A minibinder against a Planctomycetota carrier domain

The starting design is a 93-residue minibinder that lays the face of a β-sheet against a largely helical site on a carrier domain-containing protein from a Planctomycetota bacterium. All structures here are computed, and each outcome reflects a prediction about the interface, not a measured affinity.

Target sequence: MVDRKKIWDGVAEYLVGETDLDKSISEISDSTDIKKDLEFDSLQLATMVLDLEEDYEIDIADEITSLVTVGDVVDLIVKLKEDS

Starting binder: QRFPYARRLASGNARILIRMLDPTGNLLNIYLEGASRAQAERLAARLSRELGLRVALRERREDGREHAVLAVASRPDNRPIDIDRIARIDALQ

In silico complex, binder last:
């Protein structure tokens, strides 16, 4: 069974480490908007795809435009890990 | 990886495979098989200098082999990346 909390923690820690904003994990929720709230630009999004694909051994490049919130990213990873 | 595009760039043993990440053409990943890290860094520098693109380099291990991948975004956003110009850059020489 895929552990959503573990994936969420890993994704949130990645995003906090990549944003230029002074944020802590406690300020991140499923509804946090990656571009709007964390101010990721286009290069950071492309880099995120590569980093998450490596970390979770998944292929998410076709879905990048649907990844708006932290919850969207976590849900996609959970779905792909369960389908494998 | 499954790629919508494959472009053979440069001579020698290196293959350059380009994957478009979004339908507007603003984001892509370039997979560099057979290229050294130094060759990947030279391509990244040329993409930035000659095409005004923003580039980040990553290394990826696949089948026990390391190869470079470039995350590439247009500047400004919304401008499609000219993949044909990338194909003509001879940065792996």
């Amino acid at each position: 069974m895929v552990d959503r909390k573990k994936i969420w923690d890993g994704v949130a820690e990645y995003l906090v480490g990549e944003t230029d904003l002074d944020k802590s994990i406690s300020e991140i929720s499923d509804s946090t908007d990656i571009k709007k709230d964390l101010e990721f630009d286009s290069l950071q999004l492309a880099t995120m795809v590569l980093d998450l694909e490596e970390d979770y051994e998944i292929d998410i490049a076709d879905e990048i435009t649907s990844l708006v919130t932290v919850g969207d990213v976590v849900d996609l990873i959970v779905k792909l890990k369960e389908d494998s | 990886q499954r790629f919508p595009y494959a472009r053979r760039l440069a001579s020698g043993n290196a293959r350059i495979l380009i994957r478009m990440l979004d339908p507007t053409g603003n984001l892509l990943n370039i997979y560099l098989e057979g290229a050294s890290r130094a060759q990947a860094e030279r391509l990244a520098a040329r993409l930035s200098r000659e095409l005004g693109l923003r580039v980040a380099l990553r290394e990826r291990r696949e089948d026990g082999r390391e190869h470079a991948v470039l995350a590439v975004a247009s500047r400004p956003d919304n401008r499609p990346i000219d993949i044909d110009r990338i194909a003509r850059i001879d940065a792996l020489q």

In the middle of the interface, binder L21, L27, N29, A56, V69, A71 and A73 cover a mostly nonpolar patch formed by target S42, L43, A46, L50, A61 and I64. Around it, four binder arginines form salt bridges: R19 with target D59 and D62, R54 with target D41, R58 with target D51, and R60 with target E54. Each trial mutates the incumbent, the best design so far, and is compared with it.

Trial 1 is A71→K, and predicted affinity falls steeply. Binder A71, on strand 5, rests its methyl group against target A46. The lysine variant cannot be placed on the target with confidence, probably because a long, charged side chain has neither room nor a partner in this close, nonpolar contact.

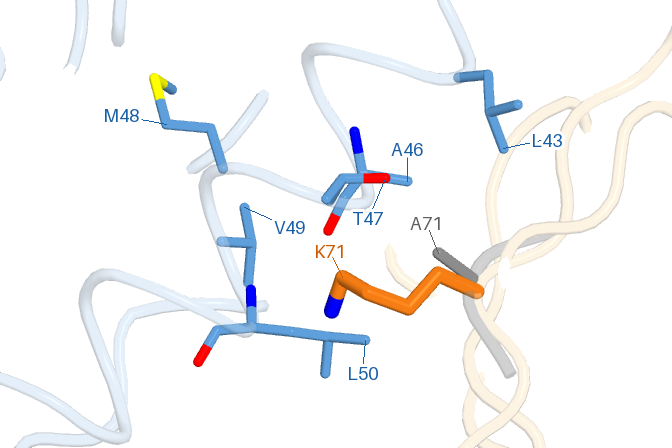
A71→K overlaid on the earlier pose near target A46, T47 and L50, with the old side chain gray, the new one orange and target residues blue. In every panel, a dashed line is a polar contact in that particular model; the discussion ignores those that don't recur across predictions.

Trial 2, L21→N, is predicted to destabilize the complex. From a binder loop, leucine reaches target A46, A61 and I64. Asparagine is similar in size but polar, and its variant has no reliable pose. The likely cost is trading hydrophobic contact for an amide that prefers water.

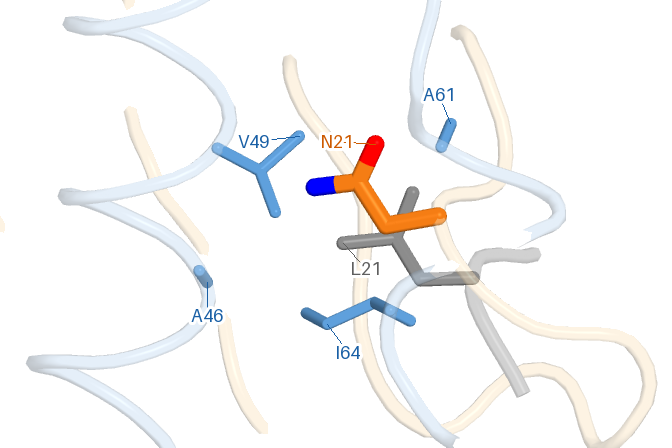
L21→N beside target A46, V49, A61 and I64.

Trial 3 combines N29→K + A71→Q and ranks far worse. Binder N29, on strand 3, originally lies against target L50, and A71 against target A46; with both replaced, the binding mode is uncertain. Crowding at 71 would fit trial 1, but the two effects cannot be separated.

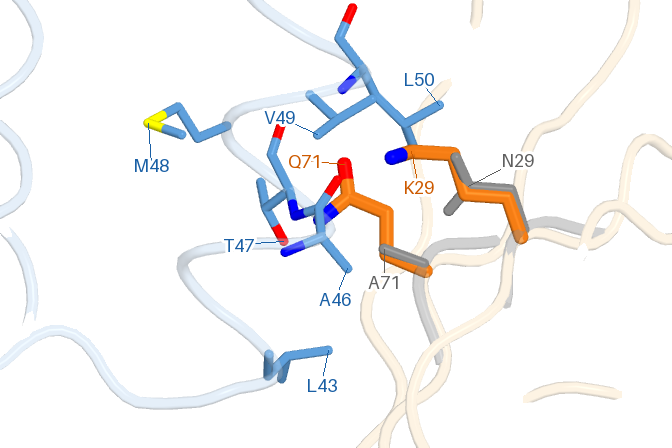
N29→K + A71→Q overlaid on the earlier pose, near target A46, V49 and L50.

In trial 4, R2→Q leaves predicted affinity about level. The arginine, in the binder's N-terminal loop, has no persistent target contact, and glutamine only grazes target D62. Little is lost or gained, and the incumbent stays.

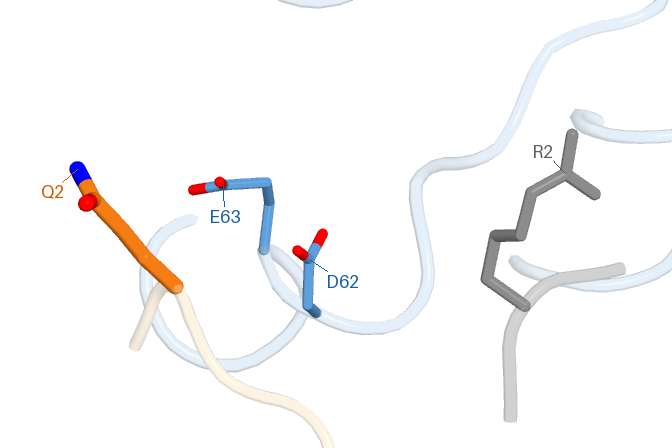
R2→Q near target D62 and E63, with the old binder overlaid on the new pose.

With N29→S, trial 5 ranks about the same as the incumbent. The smaller serine still meets target L50. Elsewhere, binder R19 gains a salt bridge to target E53, while binder R58 loses touch with target L50. These shifts may offset each other, and the asparagine amide appears dispensable. Serine is not adopted.

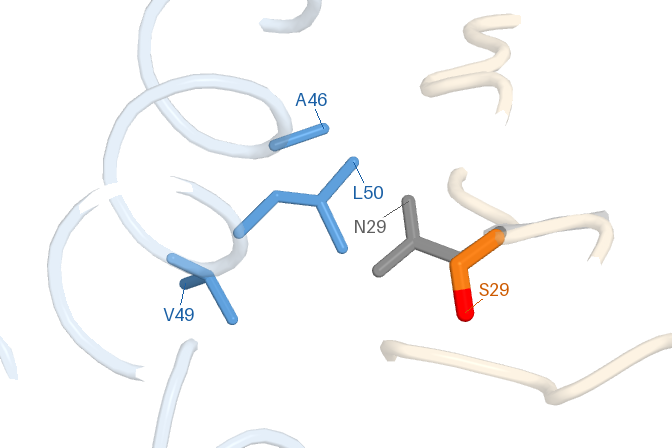
N29→S beside target A46, V49 and L50.

Trial 6, V55→I, makes no appreciable difference to predicted binding. Both side chains only brush target L43 from binder strand 4, so the extra carbon seems to find no more surface to cover. Valine stays.

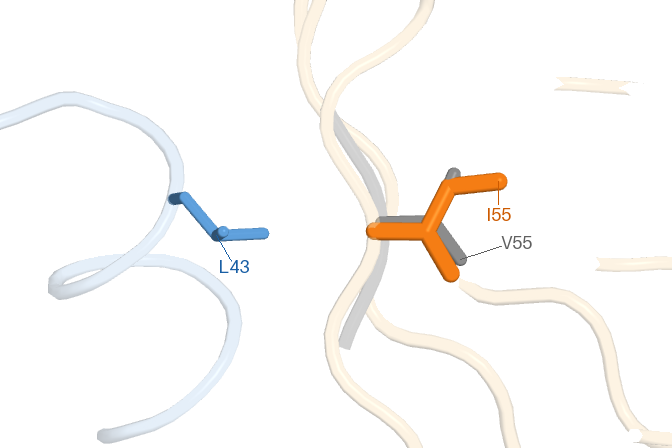
V55→I near target L43.

After A71→E in trial 7, the binder is far less likely to bind, by the model. Alanine's contact with target A46 gives way to an unresolved pose. Since both positive and negative residues fare badly here, the trouble is probably bulk and the burial of charge, whatever its sign.

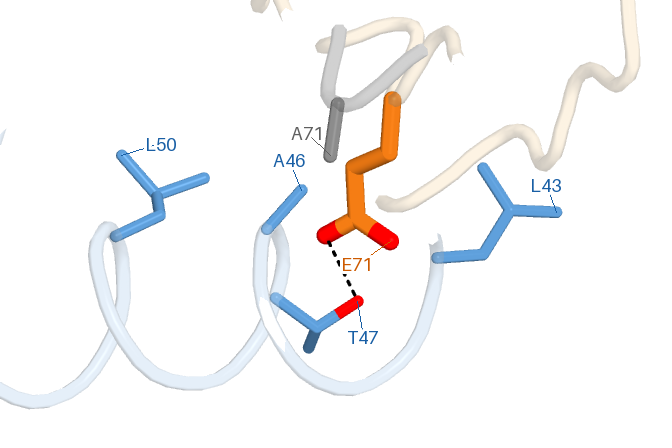
A71→E among target L43, A46, T47 and L50.

Trial 8 pairs R19→Y + A71→G, and predicted affinity drops sharply. Binder R19, on strand 2, bridges to target D59 and D62 and leans on target A61. Tyrosine cannot supply that charge, while glycine removes the methyl that meets target A46. No dependable pose emerges, and either loss could be responsible.

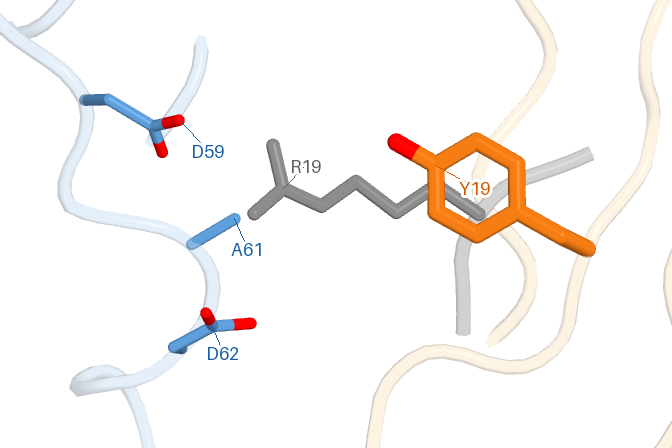
R19→Y overlaid on the earlier pose, near target D59, A61 and D62.

R60→G, in trial 9, ranks worse. The arginine on binder strand 4 lies along target E54 and forms a salt bridge with it, whereas the glycine variant's placement is uncertain. Losing the whole side chain removes that contact and may also loosen the strand.

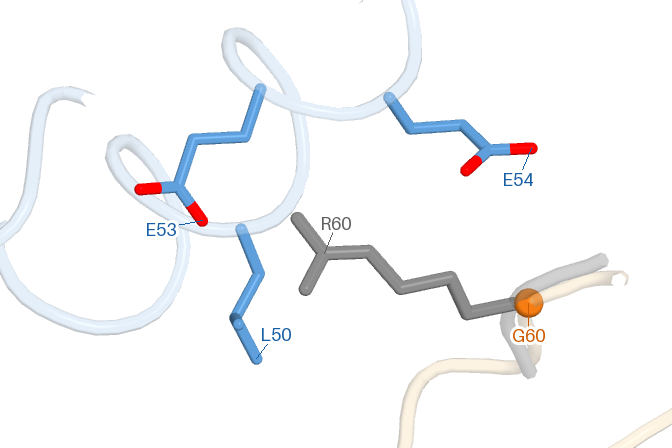
R60→G overlaid on the earlier pose, near target L50, E53 and E54.

Trial 10 makes V72→L, which is predicted to destabilize the complex. Binder V72 has only a glancing contact with target L43, too little to explain why the leucine variant lacks a clear pose. Valine suits β-strands, so the substitution may disturb strand 5 between binder A71 and A73.

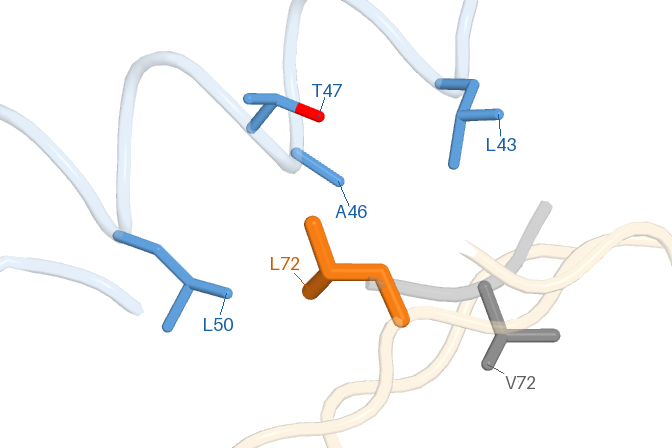
V72→L with target L43, A46, T47 and L50.

In trial 11, E59→M raises predicted affinity. Neither residue at this position on binder strand 4 holds a contact with the target, so contacts do not explain the gain. Removing a negative charge near an acidic target may help, or methionine may suit the strand better. This variant becomes the incumbent, and M59 is carried forward.

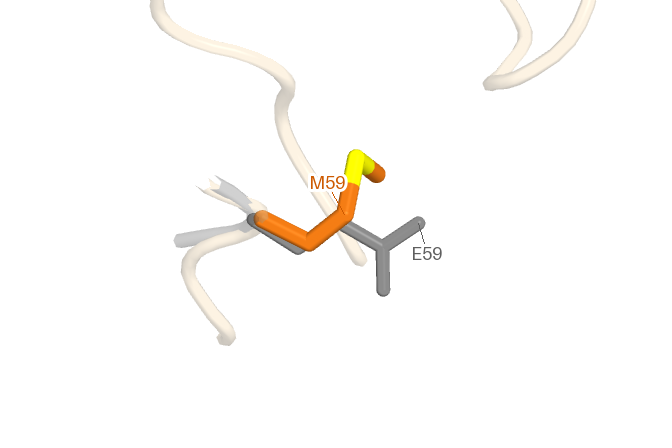
E59→M, with no target residue close enough to draw.

Trial 12, R19→F + D77→E, ranks far worse than the new incumbent. In that design, binder R19 pairs with target D59 and D62, and binder D77, in a loop, touches and hydrogen-bonds to target S42. The variant has no trustworthy pose. An aromatic ring again replaces the charge at 19, but again with a second mutation that may share the blame.

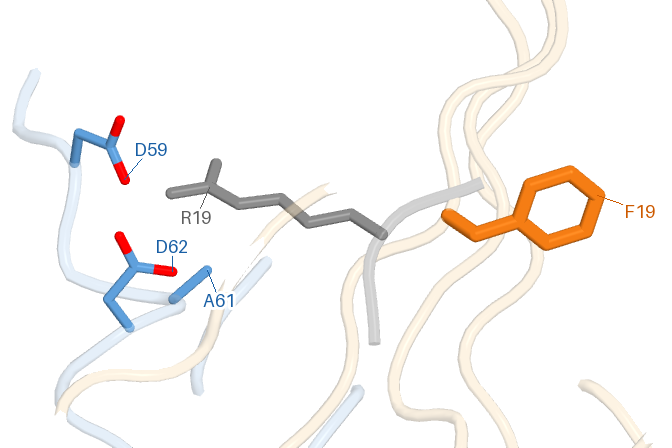
R19→F overlaid on the earlier pose, near target D59, A61 and D62.

Predicted affinity falls with Q1→H + R58→K in trial 13. Binder residue 1 goes from no lasting contact to a faint one with target D62. On strand 4, lysine keeps the salt bridge to target D51 but lies against target T47, where arginine covered target L50 and D51. Binder Y31 now reaches target L50. Charge alone may be insufficient at 58, though that mutation is not isolated.

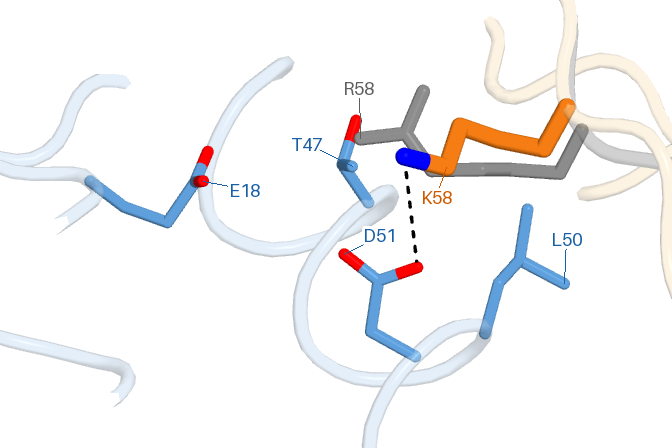
R58→K near target T47, L50 and D51.

Trial 14 tests D77→E alone, and the model finds binding less likely. Aspartate hydrogen-bonds to target S42, whereas glutamate makes no stable target contact. With the charge unchanged, the extra methylene presumably moves the carboxylate out of position. The drop is smaller than in trial 12, suggesting that R19→F added a cost of its own.

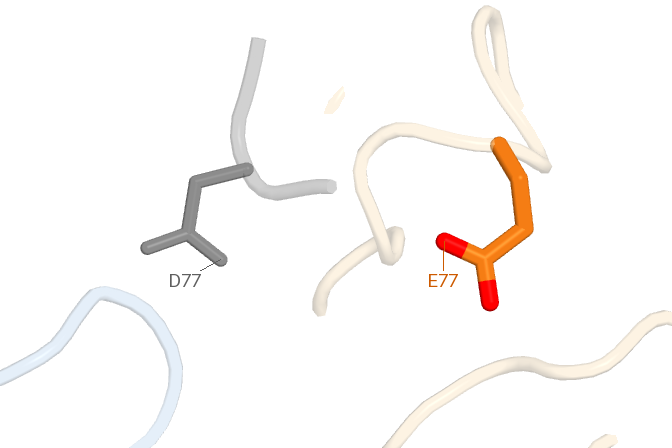
D77→E with the old binder overlaid on the new pose and no target residue close enough to draw.

Trial 15, R58→N, ranks worse. The short, neutral asparagine retains contact with target L50 but loses the salt bridge to target D51. Binder A73 and D77 also lose, respectively, their contact and hydrogen bond with target S42. Taken with trial 13, this suggests that arginine is useful because it covers target L50 and pairs with target D51 at once.

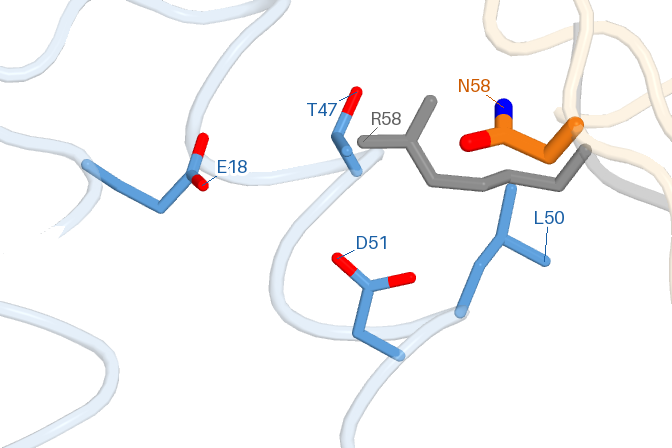
R58→N near target T47, L50 and D51.

Trial 16 is N29→H, and predicted affinity rises greatly. Where asparagine met only target L50, histidine lies against both target V49 and L50 and hydrogen-bonds to the backbone of target A46. Its ring seems to suit the spot by offering a flat face to the nonpolar side chains and a polar nitrogen to the backbone, a combination that asparagine and serine do not achieve. H29 joins M59 in the incumbent.

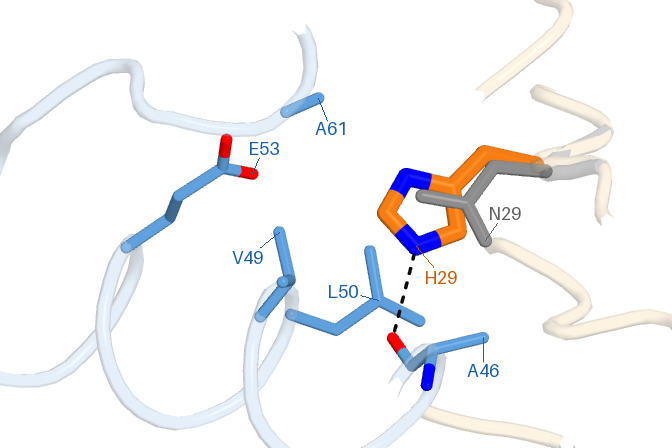
N29→H beside target A46, V49 and L50.

Trial 17, D22→S + A68→P, is predicted to stabilize the complex. Binder loop residue 22 skims target T65 before and after, and residue 68, on strand 5, stays clear of the target. The contacts offer no explanation. Less negative charge or a stiffer backbone might help, but neither mutation can be credited alone. Both are carried forward.

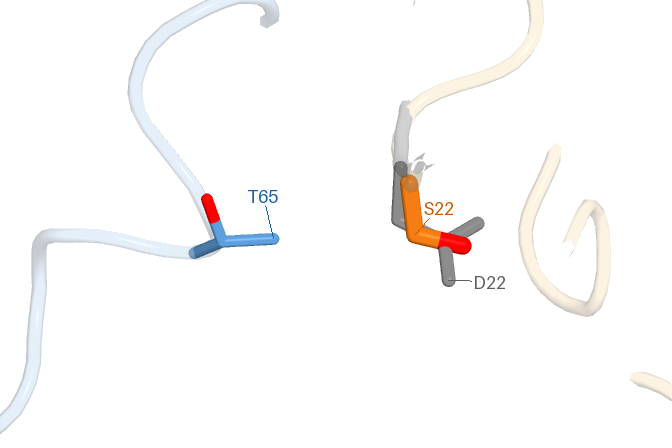
D22→S near target T65.

For R60→Q + D77→E in trial 18, the ranking is essentially unchanged. Binder R60, now bridging to target E53 and E54, gives way to a glutamine that hydrogen-bonds to the backbone of target L50. That bond may compensate as glycine could not. Binder D77 has no regular target contact in this incumbent, nor does glutamate, which may be why the swap is tolerated here but not in trial 14. Neither mutation is kept.

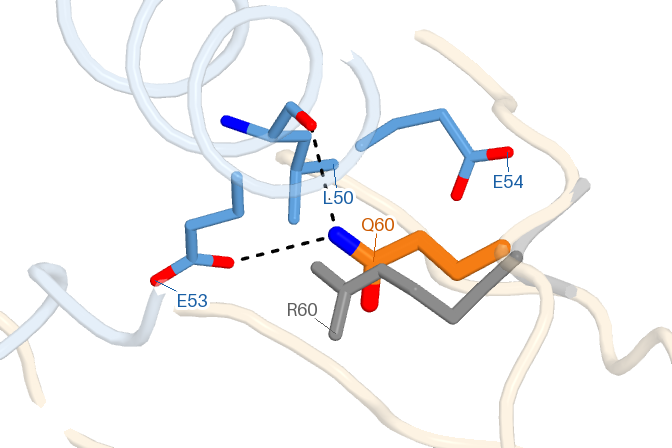
R60→Q near target L50, E53 and E54.

Trial 19, T24→V, has no clear effect on predicted affinity. This binder loop position stays off the target with either side chain. Binder R60 loses its salt bridge to target E54 without evident cost, and the incumbent stands.

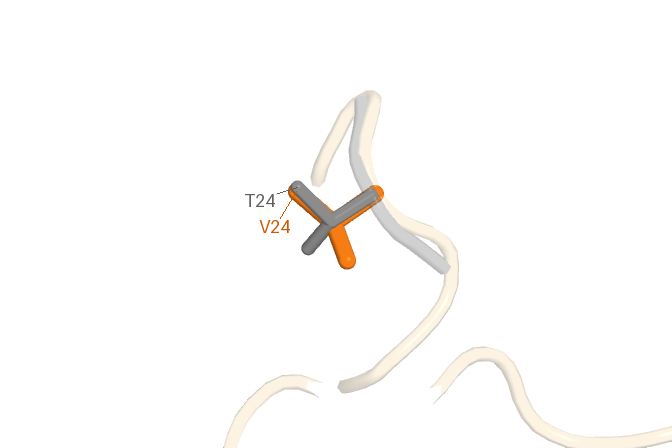
T24→V, with no target residue close enough to draw.

The best design overall comes from trial 17 and carries D22→S + N29→H + E59→M + A68→P. It ranks far better than the start, and its interface is predicted with confidence. In that model, binder R2 and P4 also meet target D62, and the backbone of binder R61 hydrogen-bonds to target E54.

Final binder: QRFPYARRLASGNARILIRMLSPTGNLLHIYLEGASRAQAERLAARLSRELGLRVALRMRREDGREHPVLAVASRPDNRPIDIDRIARIDALQ

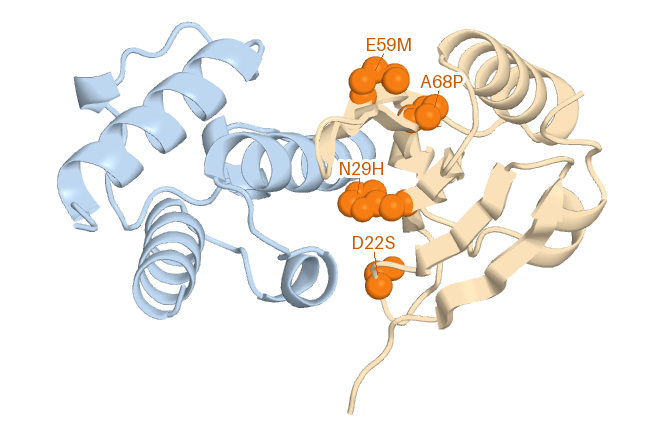
The final complex, with the target pale blue, the binder pale orange and the side chains that differ from the start as orange spheres.

The predictions favor a close-fitting, mostly nonpolar center. Binder position 71 wants alanine against target A46 and T47, and position 21 a hydrophobic side chain such as leucine for target A46, A61 and I64. Histidine is the best residue tried at 29, covering target V49 and L50 while bonding to the backbone of target A46. Binder L27, A56, V69 and A73 complete this surface, though none is tested by mutation.

On the acidic rim, the predictions favor arginine at binder 58 for target L50 and D51, and probably at binder 19 for target D59 and D62. Binder R54 pairs with target D41 but is untested. Position 60 appears to need a long polar side chain, not necessarily a charged one. Away from the main contacts, M59 and the S22 and P68 pair are favored for reasons that remain unclear. The changes to avoid are bulk or charge at 71, a polar residue such as asparagine at 21, shorter side chains at 58, glycine at 60, leucine at 72, probably aromatics at 19, and a longer side chain at 77 when its aspartate bonds to target S42.